The target is the cytotoxic translational repressor of a toxin-antitoxin stability system from Alphaproteobacteria.

Target sequence: MRQISYSRSAIRVLRRMPSNVAVLIRSKIEQYAENPVSQANNVRALKGRRGVRLRVGDWRVIMDDDGNVLAVLEIGPRGSVYE

Starting binder: PLSKYVEGTLMARSLRAIEKLFKEYGVTEEQKESLKNVADEVVFDILAPGKEFFNLEELDETFYEFYKTVKKEIKKRGIKKAFQ

Predicted starting complex, target first:
Amino acid sequence: MRQISYSRSAIRVLRRMPSNVAVLIRSKIEQYAENPVSQANNVRALKGRRGVRLRVGDWRVIMDDDGNVLAVLEIGPRGSVYE
Amino acid sequence: PLSKYVEGTLMARSLRAIEKLFKEYGVTEEQKESLKNVADEVVFDILAPGKEFFNLEELDETFYEFYKTVKKEIKKRGIKKAFQ
């Protein structure tokens, strides 16, 4: 599995959401890291900046995927991060 | 068997430790938020200054050790002094 790193911002959000939601989001991030095709229907390239957006239910995950390390930049509810 | 795996997927050890601490000592909602904010400051700003990206497993251990220290102080000094 590729290395996944999380920003301070993403960690703060993960630590303050309900634990079942945090587990689901982490699971989907890890699935993407292992095989991006597995999440293709939930992933979009960001508009106007480098990176991708992963949809997990009502949550959005902003990531930078350089092919080696997956950097989780932001996590937030729909409408609060890059729309 | 699988419950350990599910529970251990996201800083779960440190989160369980702080939840157990809150339940055991009956902290107020303000004290809960204060402790979470202090833990963030200690881990991110004091122990890892200038670091913006983390591996979750390493961070879980760091938060867990912090909450063990908080629990020790509460036992030693009482909850009011520990939350100053």

Every structure and outcome here reflects how a computer model sees the interface, and none comes from an experiment.

What happens when the starting binder's Leu10 goes to Gln and Phe54 to Lys?

Prediction: Binding is much weaker, with no reliable placement on the target, so the starting design remains the parent, the best so far. Leu10 has no steady contact, but Phe54, on the binder's strand, pairs backbones with the target's Tyr6 and rests against Arg8 and Ile11. Lysine probably suits this greasy, positively charged spot poorly.

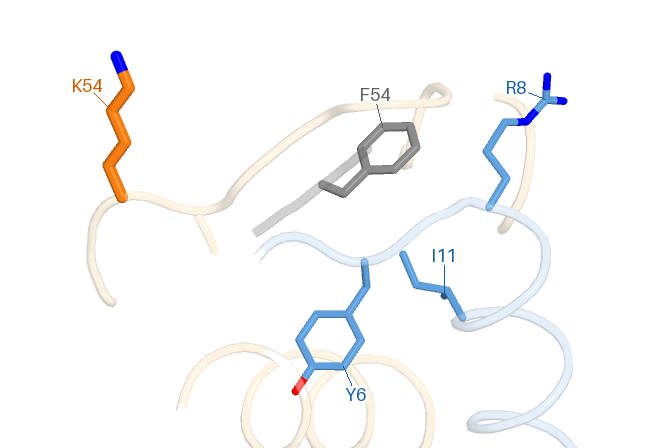
Phe54 to Lys overlaid on the parent's pose, with the old side chain gray, the new one orange and the target's Tyr6, Arg8 and Ile11 blue. Here and below, any dashes link polar atoms that lie close in one sampled model; the description keeps to bonds found in a majority of the models.

How does the binder fare with Asp40 to His, Phe44 to Leu and Phe53 to Tyr?

Prediction: It binds more weakly, and its position becomes uncertain. In the parent, Asp40 on helix 3 forms salt bridges with the target's Arg12, Arg15 and Arg16, Phe44 covers Arg8 and Ile11, and Phe53 lies along the target's strands. Losing the negative charge is a plausible cause, though both rings change too.

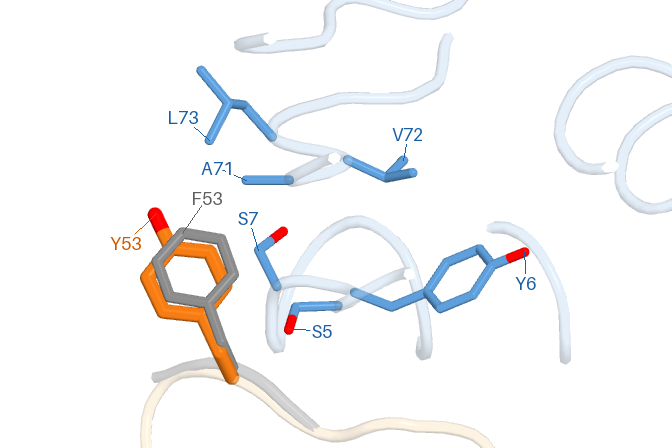
Phe53 to Tyr near the target's Ser5, Tyr6, Ser7 and Leu73.

What about Asp40 to Phe, Phe54 to Tyr and Glu57 to Asp?

Prediction: These substitutions sharply diminish binding and leave no dependable pose. Phenylalanine cannot replace Asp40's salt bridges, and tyrosine brings a polar hydroxyl to a position beside the target's Ile11. Glu57 only grazes the target's Arg26, making it a less likely contributor.

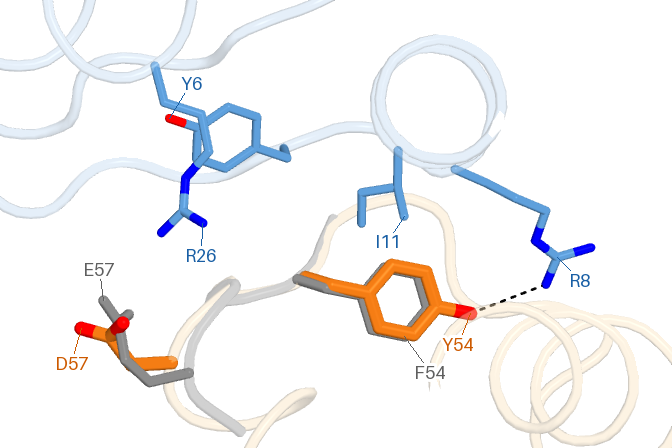
Phe54 to Tyr and Glu57 to Asp, with the target's Tyr6, Arg8, Ile11 and Arg26.

What comes of Phe54 to His with Leu59 to Thr?

Prediction: The candidate binds far more weakly, without a settled position. Phe54 and Leu59, the latter on helix 4, both touch the target's Ile11 in the parent. Smaller, more polar replacements probably leave that hydrophobic side chain poorly covered.

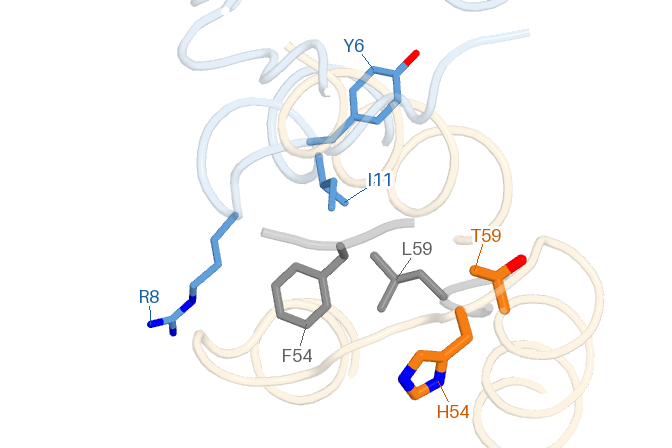
Phe54 to His and Leu59 to Thr, overlaid near the target's Tyr6, Arg8 and Ile11.

How do Thr9 to Ile, Asp45 to Val and Asn55 to Ile affect binding?

Prediction: Binding falls steeply, and the model cannot place the binder with confidence. Thr9 and Asn55 merely brush the target's Arg26 and Ile4, respectively. Asp45 on helix 3 forms a salt bridge with the target's Arg8, which valine cannot do, so it is the likeliest suspect.

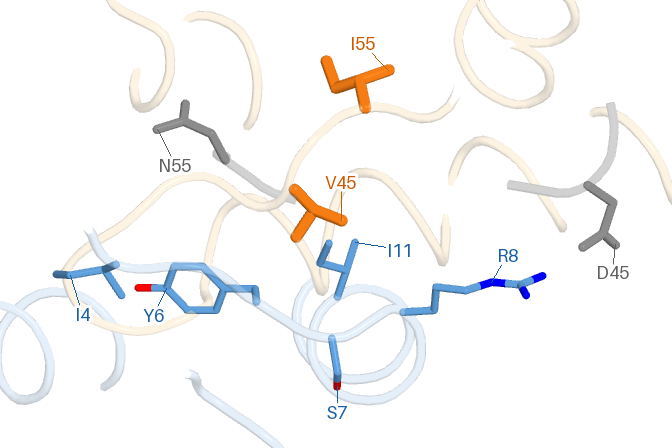
Asn55 to Ile and Asp45 to Val, overlaid near the target's Ile4 and Arg8.

What if Glu52 goes to Met and Leu56 to Ile?

Prediction: The pair diminishes binding and leaves the pose in doubt. Glu52, in the loop before the binder's strand, holds the target's Arg8 through both backbone and charge, and methionine lacks the charge. Leu56 fits against the target's Tyr6, Ile11 and Arg26, where isoleucine's earlier branching may also matter.

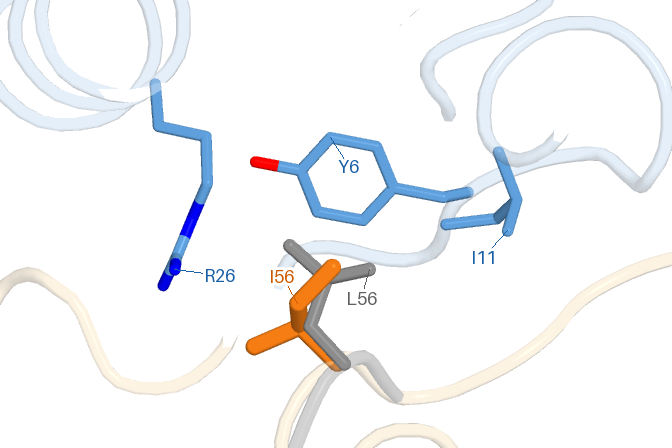
Leu56 to Ile beside the target's Tyr6, Ile11 and Arg26.

Where do Phe44 to Gln and Tyr67 to Glu lead?

Prediction: Binding is greatly diminished, and no clear arrangement emerges. The candidate gives up Phe44's ring against the target's Arg8 and Ile11, along with Tyr67, which hydrogen-bonds to Arg15 from helix 4. Glutamate could in principle attract that arginine, but any such gain appears insufficient.

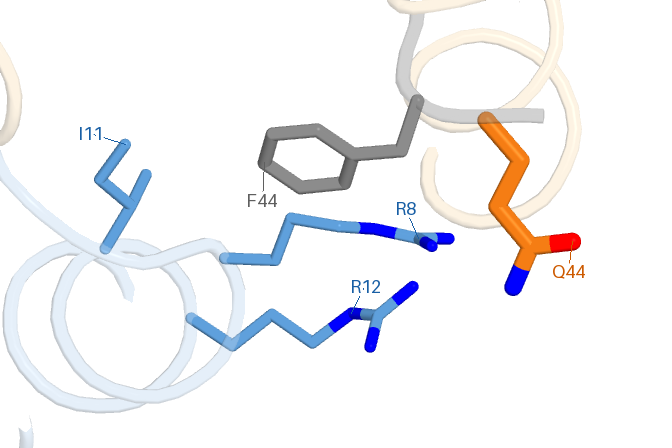
Phe44 to Gln, overlaid near the target's Arg8, Ile11 and Arg12.

What is the effect of Asp45 to Glu, Lys51 to Phe and Phe53 to Trp?

Prediction: The binder holds much more weakly and has no trustworthy pose. Glutamate keeps Asp45's charge but changes its reach toward the target's Arg8, which Lys51 only skims. Tryptophan may be too bulky for Phe53's place against Ser5, Tyr6, Ser7 and Leu73, though the effects cannot be separated.

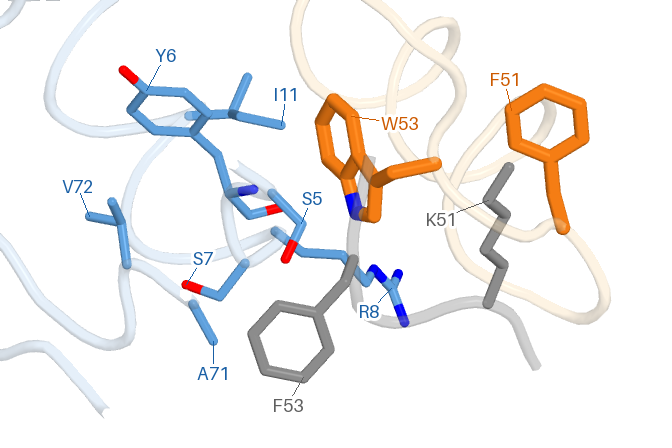
Phe53 to Trp and Lys51 to Phe, overlaid near the target's Ser5, Tyr6, Ser7 and Arg8.

What happens with Leu10 to Phe, Ile46 to Lys and Asn55 to Ser?

Prediction: Together they boost binding, and this candidate becomes the parent. Where Leu10 had no steady partner, Phe10 reaches from helix 2 to the target's Leu14, Arg15 and Ala22. Position 46 still has no lasting contact, Ser55 grazes Ile4 as asparagine did, and Asp40 loses its salt bridge to Arg12. The added hydrophobic contact may explain the gain, but it is not tested alone.

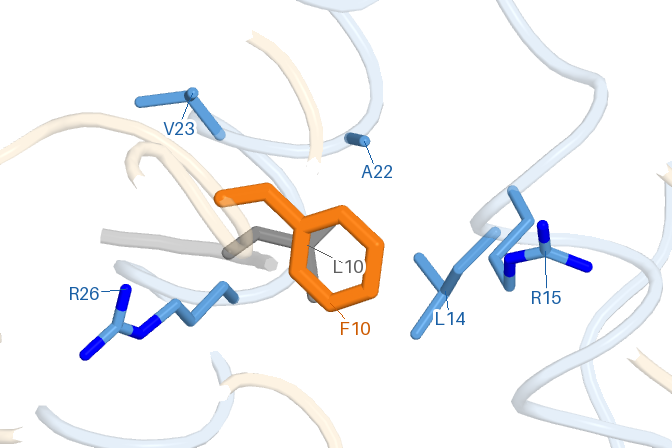
Leu10 to Phe beside the target's Leu14, Arg15 and Ala22.

How does the new parent respond to Phe44 to Tyr and Leu59 to Tyr?

Prediction: It binds more weakly. Tyr44 adds a hydrogen bond to the backbone of the target's Arg8 but leaves Ile11 and Arg12, while Tyr59 keeps Ile11 and bonds to Arg15. Asp40 regains Arg12, yet Asp45 loses its salt bridge to Arg8. The new polar contacts apparently do not make up for the disturbed fit.

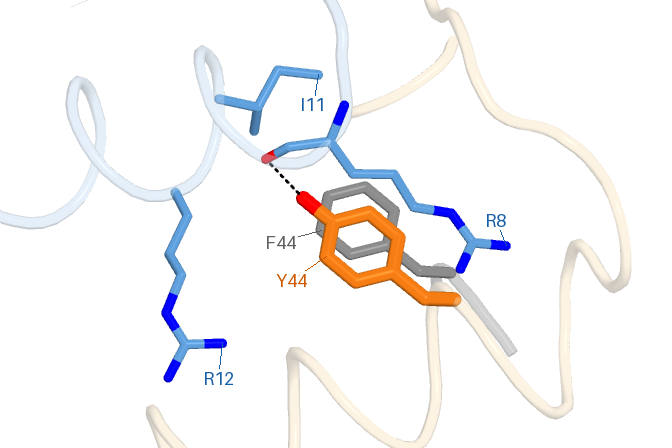
Phe44 to Tyr beside the target's Arg8, Ile11 and Arg12.

What does Phe53 to Ile do on its own?

Prediction: It drastically diminishes binding. Phenylalanine spans the target's Ser5, Tyr6, Ser7 and Leu73, whereas isoleucine reaches only Ser5, and Asp40's recovered bridge to Arg12 does not compensate. Hydrophobicity alone seems insufficient here, where a flat ring can lie across neighboring strands.

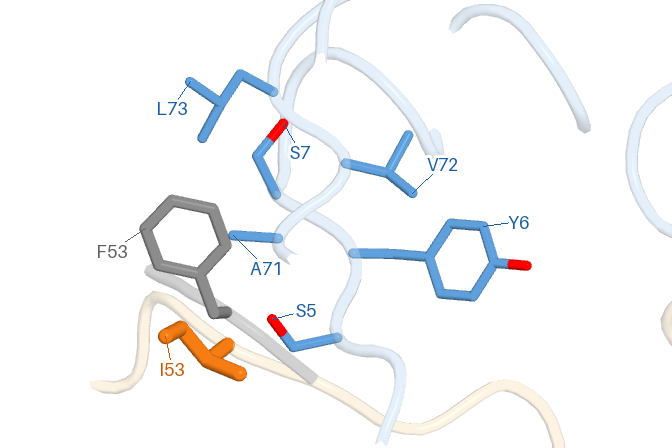
Phe53 to Ile near the target's Ser5, Tyr6, Ser7 and Leu73.

What about Glu7 to Phe with Phe44 to Thr?

Prediction: This candidate binds far more weakly and cannot be placed reliably. Glu7, in a loop, has no steady contact, while Phe44 lies against the target's Arg8, Ile11 and Arg12. Threonine is probably too small to cover the isoleucine and the arginines' carbon stems.

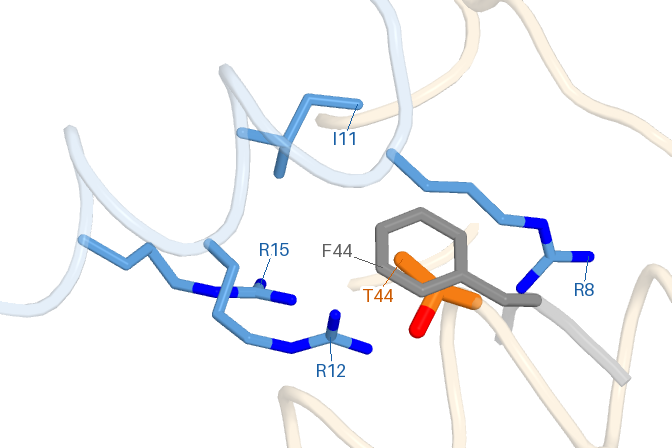
Phe44 to Thr near the target's Arg8, Ile11, Arg12 and Arg15.

What follows from Asp45 to Ile alone?

Prediction: Binding weakens. The salt bridge to the target's Arg8 gives way to a glancing touch, and the binder's Glu52 also loses its packing and salt bridge with that arginine. This suggests that Asp45 helps hold Arg8 where both acids can reach it.

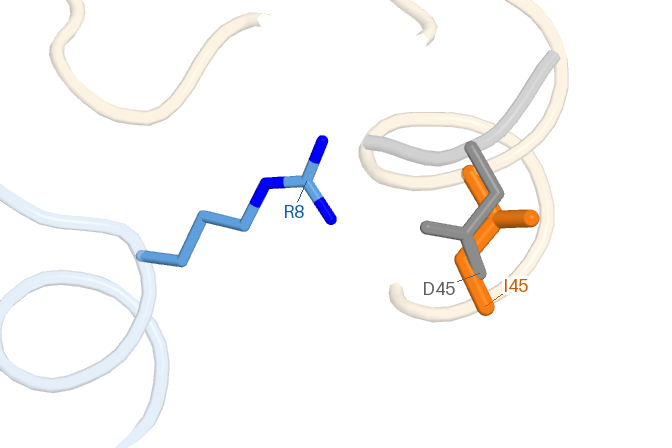
Asp45 to Ile beside the target's Arg8.

How do Val6 to Ala and Ala48 to Ser play out?

Prediction: The candidate binds more tightly and takes over as parent. Val6 on helix 1 has no steady contact, while Ala6 lightly touches the target's Val23, Ser27 and Glu30. Ser48, in a loop, keeps alanine's backbone hydrogen bond to Arg8. A smaller residue may let helix 1 approach the target, though either substitution could be responsible.

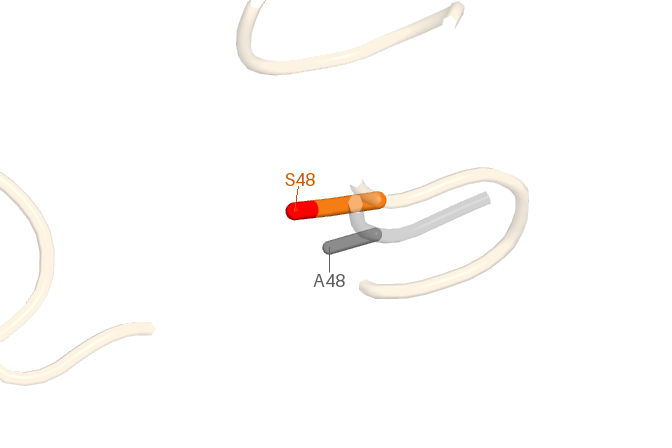
Ala48 to Ser, with no target residue close enough to be drawn.

What if Phe10 goes to Tyr and Met11 to Gln?

Prediction: The substitutions diminish binding. Phe10 nestles against the target's Leu14, Arg15, Ala22 and Val23, but Tyr10 has no lasting contact, perhaps because its hydroxyl suits that mostly nonpolar patch poorly. Gln11 skims Arg26 as methionine did, and the binder's Thr9 loses a backbone hydrogen bond to that arginine.

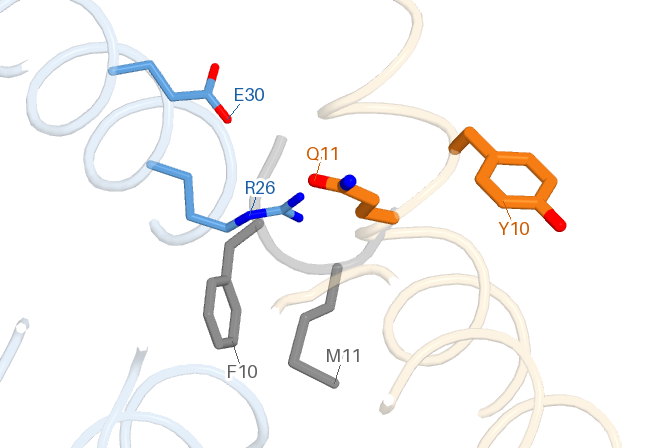
Phe10 to Tyr and Met11 to Gln, with the parent overlaid on the new pose near the target's Arg26 and Glu30.

How does Leu59 to Phe fare by itself?

Prediction: The result is weaker binding. The ring keeps leucine's contact with the target's Ile11 and adds Arg15, but the binder's Tyr67 loses its hydrogen bond to Arg15, and Phe10 leaves Ala22 and Val23. Extra bulk may displace its neighbors, which would also fit the earlier tyrosine at this position.

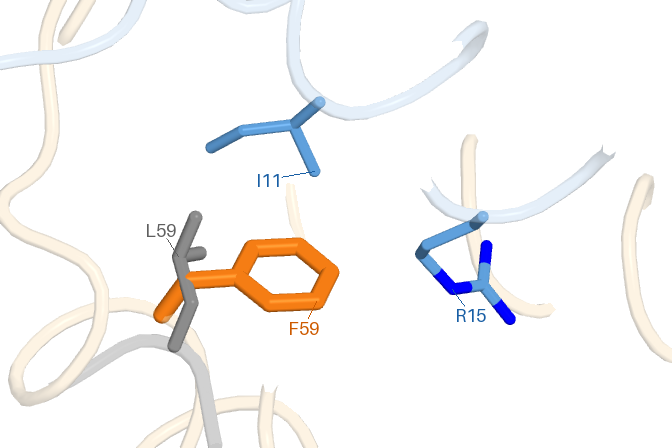
Leu59 to Phe beside the target's Ile11 and Arg15.

What does Leu47 to Lys do?

Prediction: It greatly boosts binding and is carried into the parent. Neither side chain at this helix 3 position touches the target steadily, so direct contacts do not explain the result. Elsewhere, Met11 settles against the target's Ala22 and Arg26, Thr9 trades its backbone bond to Arg26 for packing, and Phe10 leaves Leu14 and Arg15. Lysine may act indirectly, by changing how the binder's helices sit.

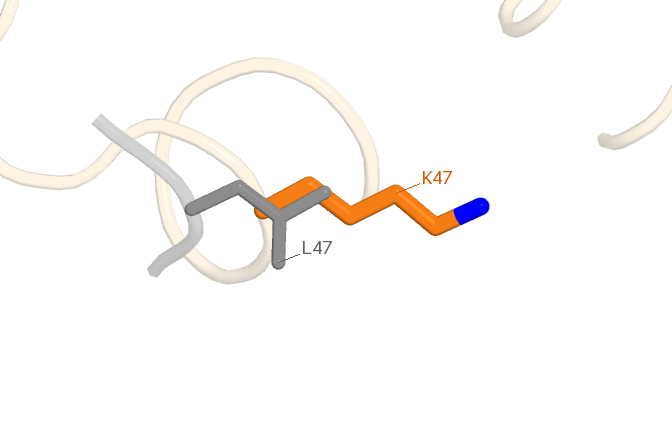
Leu47 to Lys, with no target residue near enough to be drawn.

What comes of Ala6 to Ser with Lys51 to Asp?

Prediction: Binding is essentially unchanged, so the parent stays. Ser6 keeps the target's Arg26 and Ser27 and bonds to the latter's backbone, but loses Val23. Asp51 makes a backbone hydrogen bond to Arg8, which lysine only brushed, while the binder's Leu56 loses its backbone pairing with Ile4 and its contact with Glu30. Gains and losses seem to cancel.

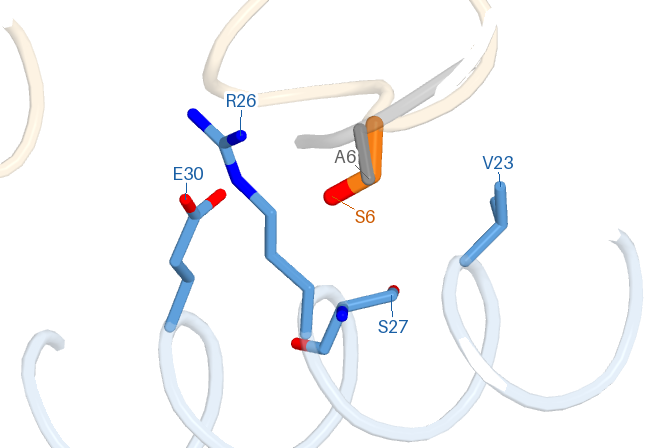
Ala6 to Ser near the target's Val23, Arg26, Ser27 and Glu30.

The best design overall carries Val6 to Ala, Leu10 to Phe, Ile46 to Lys, Leu47 to Lys, Ala48 to Ser and Asn55 to Ser. It is predicted to bind far more tightly than the start, with a confidently modelled interface.

Final binder: PLSKYAEGTFMARSLRAIEKLFKEYGVTEEQKESLKNVADEVVFDKKSPGKEFFSLEELDETFYEFYKTVKKEIKKRGIKKAFQ

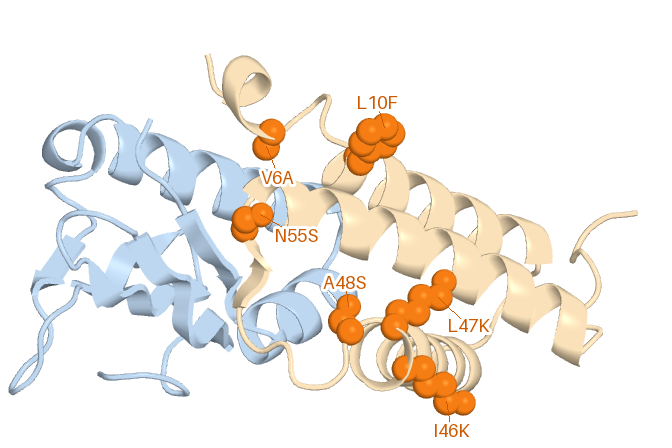
The final complex, with the target pale blue, the binder pale orange and the substituted side chains as orange spheres.

The predictions favor a binder that pairs backbones with the target's Ile4, Tyr6 and Arg8 and surrounds Ile11 with well-fitted hydrophobic side chains. That means phenylalanine at binder positions 44 and 54, leucine at 59, and Phe53 across Ser5, Ser7 and Leu73. They also favor acids facing the target's arginines: Asp45 for Arg8, and Asp40 for Arg12, Arg15 and Arg16. Single substitutions support Asp45, Phe53 and Leu59, while the case for Asp40, Phe44 and Phe54 rests on combined changes.

Along the target's helix from Ala22 to Ser27, the favored design places a small residue at binder position 6 and methionine at 11. Away from direct contact, lysine is preferred to leucine at 47. The predictions argue against removing those acids, shrinking the rings or making them polar, and crowding position 59 with an aromatic side chain.